The target is SAMN02745196_00321, a protein of the UPF0102 family.

Target sequence: MKCFNKSIGSYGEDLAENYLRNLGYIILDKNFRCNLGEIDLVCKYKDIICFIEVKSRFSNNFGYPCESIGIAKQNQLIRLSKYYITKFNLRNFNCRFDALEVSFDMNYSTPIINFIQDAFRLY

Starting antibody Fv: VH: EVQLLQSGAELVRPGALVKLSCKASGFSLLYFTMHWVKQRPEQGLEWFGWINSLLDDIIYDPKFQGKASITADTSSNTAYLQLSSLTSEDTAVYYCAGDGVIGPPSTYWGQGTSVTVSS VL: DVLMTQTPLSLPVSLGDQASISCRSSQSLVNRVGVNLLEWYLQKPGQSPKLLIYKASNRYSGVPDRFSGSGSGTDFTLKISRVEAEDLGVYYCFQDLHDPYTFGGGTKLEIK

The site runs along a helical stretch from Ile78 to Phe88, through the Asn89 to Phe93 loop, and onto neighboring strands. Numbering is sequential along each chain; binder residues carry VH or VL, and all others are the target's. Structures and binding changes alike are computed, not measured. Each trial is compared with the template, the best design so far.

## Trial 1: VL position 97

L97V shortens VL Leu97, which rests against Asn89. The computed result is weaker binding, and the template stands. The variant has no reliable pose, so poorer reach by valine is only a guess.

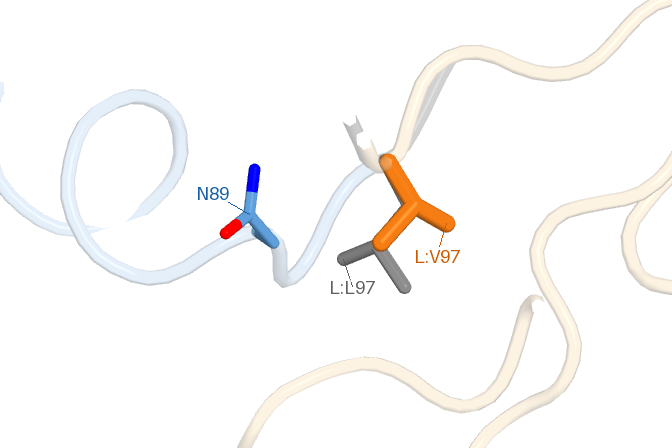
VL L97V laid onto the template's pose near Asn89, with the old side chain gray, the new one orange and target residues blue. The close-ups each come from a single predicted structure, whose polar contacts are dashed; the text counts only contacts that most of the models share.

## Trial 2: VH positions 54 and 105

L54D replaces VH Leu54, lying against Arg79 and Lys82, and P105A replaces VH Pro105, against Asn92. The binder bearing both outperforms the template in prediction and replaces it. VH Asp54 forms salt bridges with Arg79 and Lys82, while VH Ala105 keeps the Asn92 contact. Charge pairing is the likely benefit, though neither mutation is tested alone.

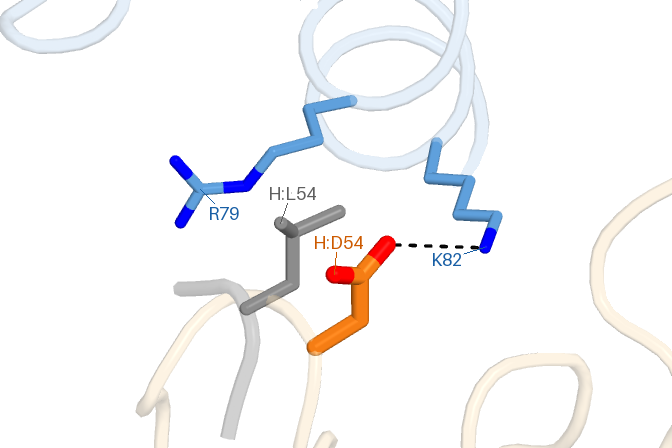
VH L54D with Arg79 and Lys82.

## Trial 3: VL position 33

V33A trims VL Val33, which nestles among Leu28, Lys44, Leu90 and Phe93. The target is expected to find this an essentially unchanged partner, and valine stays. Alanine gives up that packing, but a backbone hydrogen bond to Lys44 appears, as does a bond from VL Tyr101 to Asn89. These may compensate.

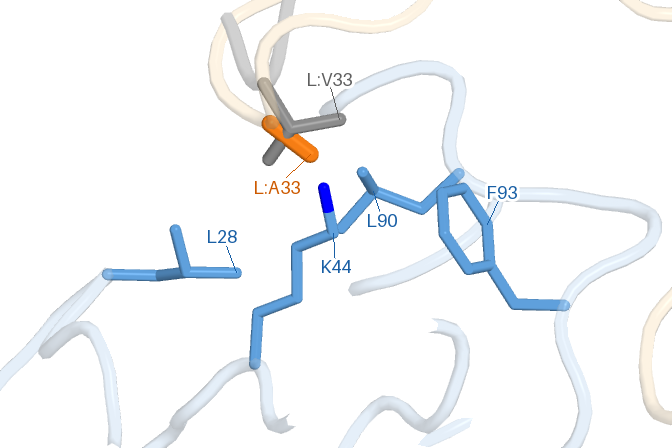
VL V33A with Leu28, Lys44, Leu90 and Phe93.

## Trial 4: VH position 31, VL positions 55 and 97

VH Y31I removes a ring touching Lys82 and Tyr123. VL K55S replaces a lysine that lies on Asn92 and Phe93 and hydrogen-bonds to the Asn92 backbone, and VL L97H alters the Asn89 contact. This variant is a weaker predicted binder and is dropped. No dependable pose emerges. Serine probably cannot reach as lysine does, but any of the mutations could be responsible.

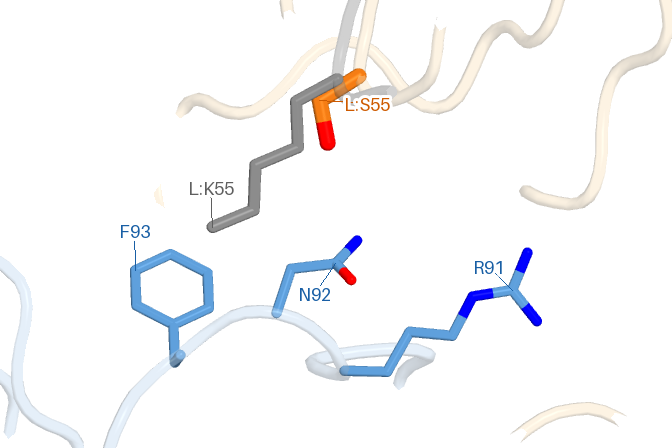
VL K55S with Arg91, Asn92 and Phe93.

## Trial 5: VH positions 100 and 103

G100R and G103V add side chains where VH Gly100 grazes Arg91 and VH Gly103 grazes Asn92 and Phe93. The pair is predicted to be neutral and is not kept. VH Val103 reaches Cys95, while VH Arg100 finds no lasting partner. The added bulk seems tolerated without being useful.

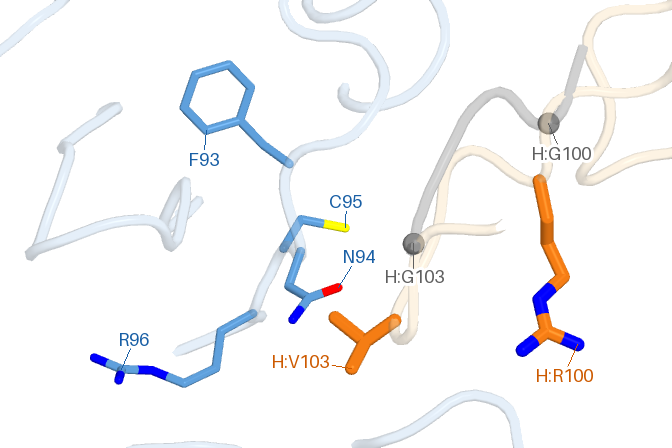
VH G103V and G100R with Phe93, Asn94, Cys95 and Arg96.

## Trial 6: VL position 97

L97Q puts an amide in place of VL Leu97, against Asn89. The modelled interaction keeps about the template's strength, so leucine remains. Glutamine hydrogen-bonds to Asn89 through both side chain and backbone, but VL Asp96 loses its backbone bond to that residue, suggesting an even exchange.

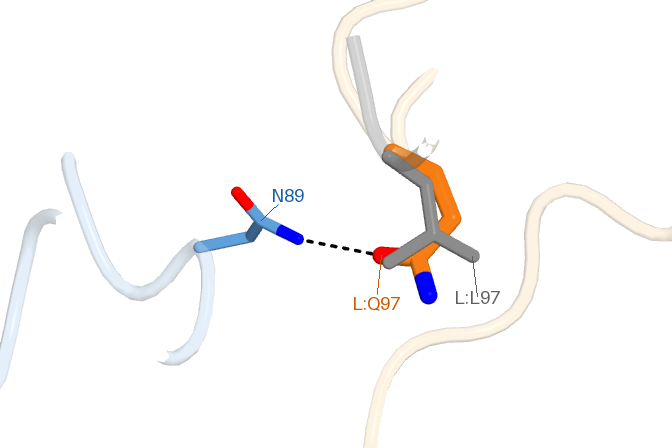
VL L97Q with Asn89.

## Trial 7: VH position 33

T33L enlarges VH Thr33, which has no consistent target contact. Binding is computed to be tighter, and this becomes the template. Leucine packs against Arg91, plausibly covering the hydrocarbon part of its side chain. That apparently outweighs the losses, which include a salt bridge from VL Glu39 to Arg91.

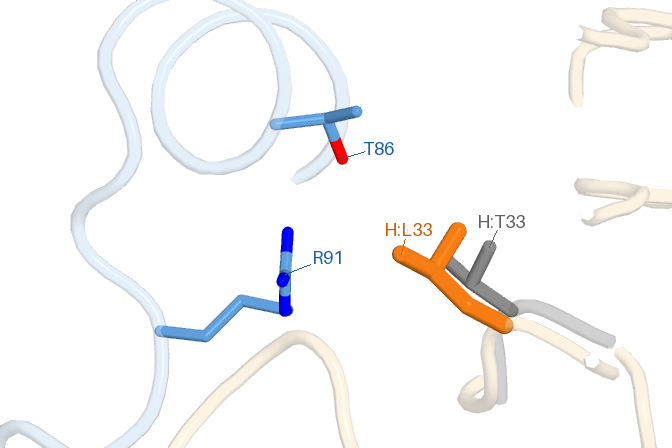
VH T33L with Thr86 and Arg91.

## Trial 8: VH position 99 and VL position 96

VH D99M and VL D96G remove aspartates that each form a salt bridge with Arg91; VL Asp96 also makes a backbone bond to Asn89. The variant underperforms the template in prediction and is set aside. Methionine finds no stable contact, glycine only brushes the target, and VH Leu33 loses Arg91. VL Glu39 regains its salt bridge, but this seems an inadequate substitute.

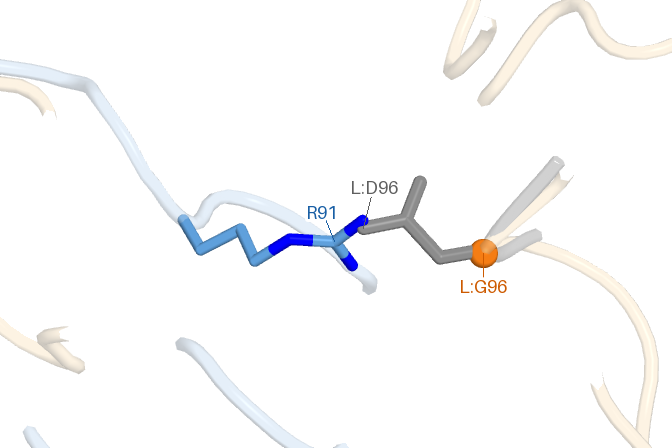
VL D96G with Arg91.

## Trial 9: VH positions 52 and 103, VL position 32

VH N52R replaces an asparagine grazing Thr86, and VH G103L a glycine sharing a backbone hydrogen bond with Phe93. VL R32L removes an arginine that pairs with Asp29, hydrogen-bonds to Tyr84 and the Leu28 backbone, and rests on Phe88. The target is expected to find this a far looser partner, so the template stays. The pose is uncertain. Leucine cannot reproduce the arginine's polar network, though crowding from the VH mutations may also matter.

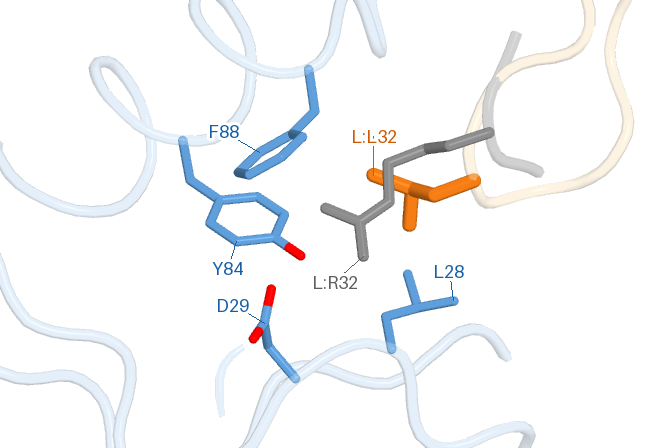
VL R32L with Leu28, Asp29, Tyr84 and Phe88.

## Trial 10: VH positions 30 and 106, VL position 97

VH L30G changes a residue with a backbone bond to Lys82, VH S106D one that skims Asn92, and VL L97Q the leucine on Asn89. This variant is a stronger predicted binder, and all three carry forward. VH Gly30 keeps the backbone bond, VH Asp106 stays peripheral, and VL Gln97 hydrogen-bonds to Asn89. Packing also appears from VH Asp54, Leu55 and Asp99. Since L97Q alone was neutral earlier, the gain may depend on the combination.

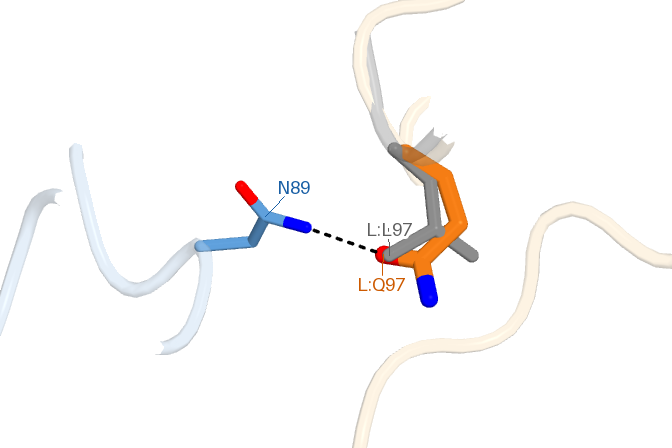
VL L97Q with Asn89.

## Trial 11: VH positions 55, 100 and 105

L55P replaces VH Leu55, on Lys82 and Tyr83; G100A enlarges VH Gly100, skimming Arg91 and Asn92; and A105V enlarges VH Ala105, on Asn92. The set is predicted to be neutral and is not adopted. Proline touches Leu36 and Arg79 instead, while the other two positions keep their contacts. VH Asp54 shifts its backbone bond from Arg79 to Lys82, suggesting the loop resettles at little cost.

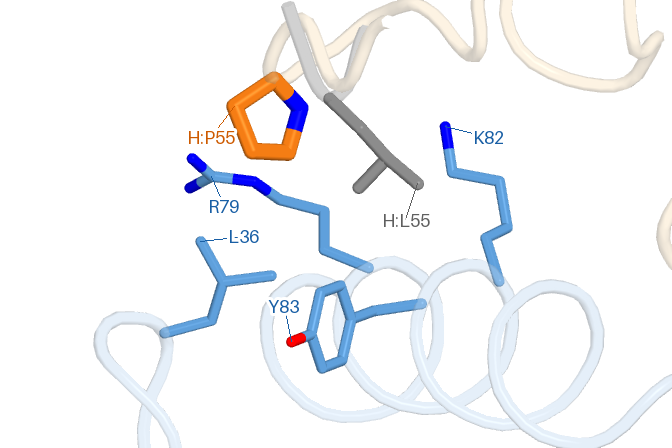
VH L55P with Leu36, Arg79, Lys82 and Tyr83.

## Trial 12: VH positions 30, 101 and 106

G30L restores leucine where the VH backbone bonds to Lys82, V101I extends VH Val101, on Lys82 and Ile85, and D106E lengthens VH Asp106, at the edge of Asn92. The modelled interaction holds roughly the template's strength, and none is kept. Each position retains its partners, which may explain the lack of change.

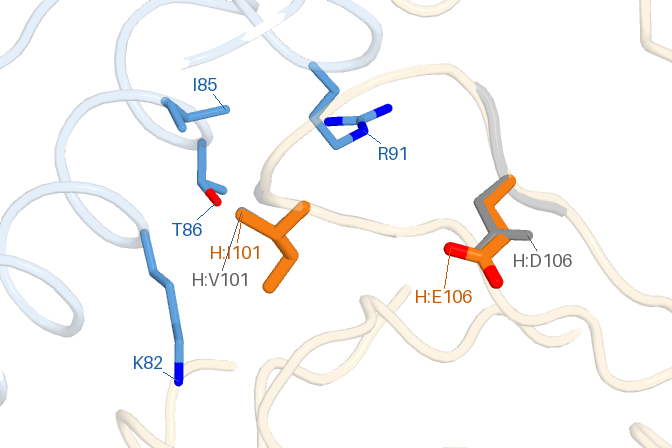
VH V101I and D106E with Lys82, Ile85, Thr86 and Arg91.

## Trial 13: VH positions 54 and 102

D54K reverses the charge of VH Asp54, paired with Arg79 and Lys82. I102V shortens VH Ile102, which sits among Lys82, Ile85, Cys95 and Leu122. Computed binding is far weaker, and the template is retained. No convincing pose results. Repulsion from the basic pair is a likely cause, though lost packing by valine could contribute.

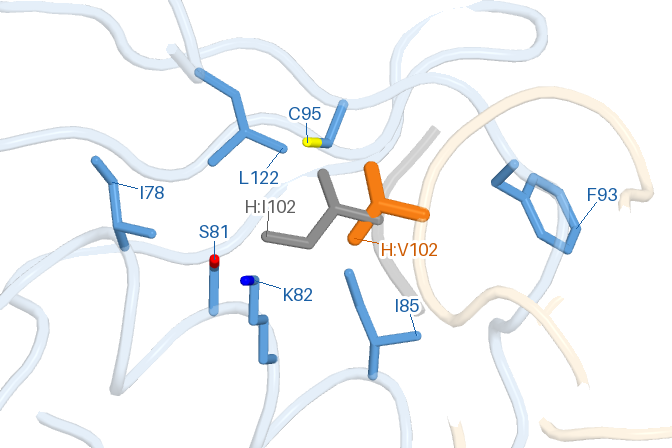
VH I102V with Lys82, Ile85, Cys95, Leu122 and neighboring residues.

## Trial 14: VH position 101 and VL position 37

VH V101I extends the valine on Lys82 and Ile85, and VL L37V shortens a leucine on Asn89. The binder bearing both outperforms the template in prediction, and both are kept. Isoleucine holds the same partners, while VL Val37 now hardly reaches Asn89. The contacts do not explain the gain, and neither mutation is isolated.

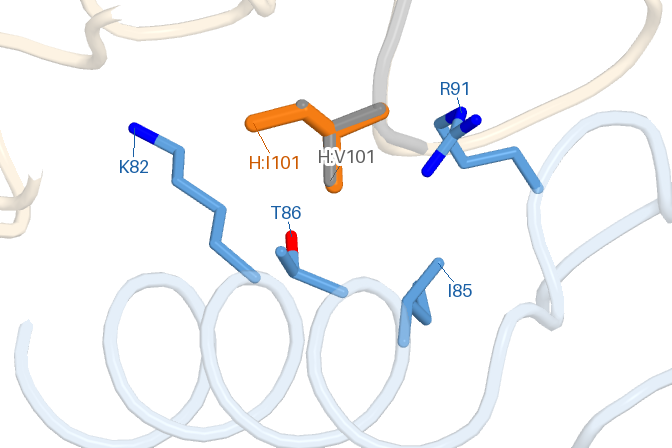
VH V101I with Lys82, Ile85, Thr86 and Arg91.

## The resulting design

The best design comes from trial 14 and carries VH L30G, T33L, L54D, V101I, P105A and S106D with VL L37V and L97Q. It is predicted to bind far better than the start, through a confidently modelled interface.

Final sequence: VH: EVQLLQSGAELVRPGALVKLSCKASGFSLGYFLMHWVKQRPEQGLEWFGWINSDLDDIIYDPKFQGKASITADTSSNTAYLQLSSLTSEDTAVYYCAGDGIIGPADTYWGQGTSVTVSS VL: DVLMTQTPLSLPVSLGDQASISCRSSQSLVNRVGVNVLEWYLQKPGQSPKLLIYKASNRYSGVPDRFSGSGSGTDFTLKISRVEAEDLGVYYCFQDQHDPYTFGGGTKLEIK

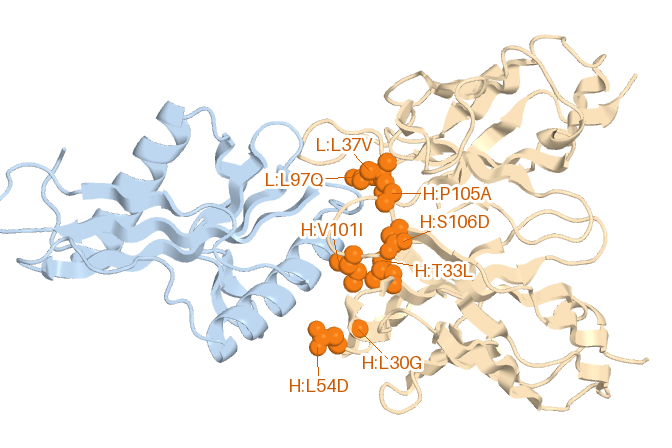
The final complex, with the target pale blue, the binder pale orange and side chains differing from the start as orange spheres.

The predictions favor acidic residues facing the target's basic ones: VH Asp54 at Arg79 and Lys82, and VH Asp99 and VL Asp96 at Arg91. They also favor aliphatic packing, with VH Leu33 on Thr86 and Arg91, VH Ile101 on Lys82 and Ile85, and VH Ile102 toward Cys95 and Leu122. VH Leu33 is the only gain traced to a single mutation.

Long basic side chains at VL Arg32 and VL Lys55 appear worth keeping for Asp29 and the Asn92 backbone, as does the VH Tyr31 ring on Lys82. Leucine or glutamine suits VL position 97, while VL position 33 and VH positions 55, 100 and 105 seem tolerant.

The predictions disfavor valine at VL position 97 and stripping both aspartates from Arg91. The largest predicted losses come with variants that include lysine at VH position 54 or leucine at VL position 32, though both carry other mutations.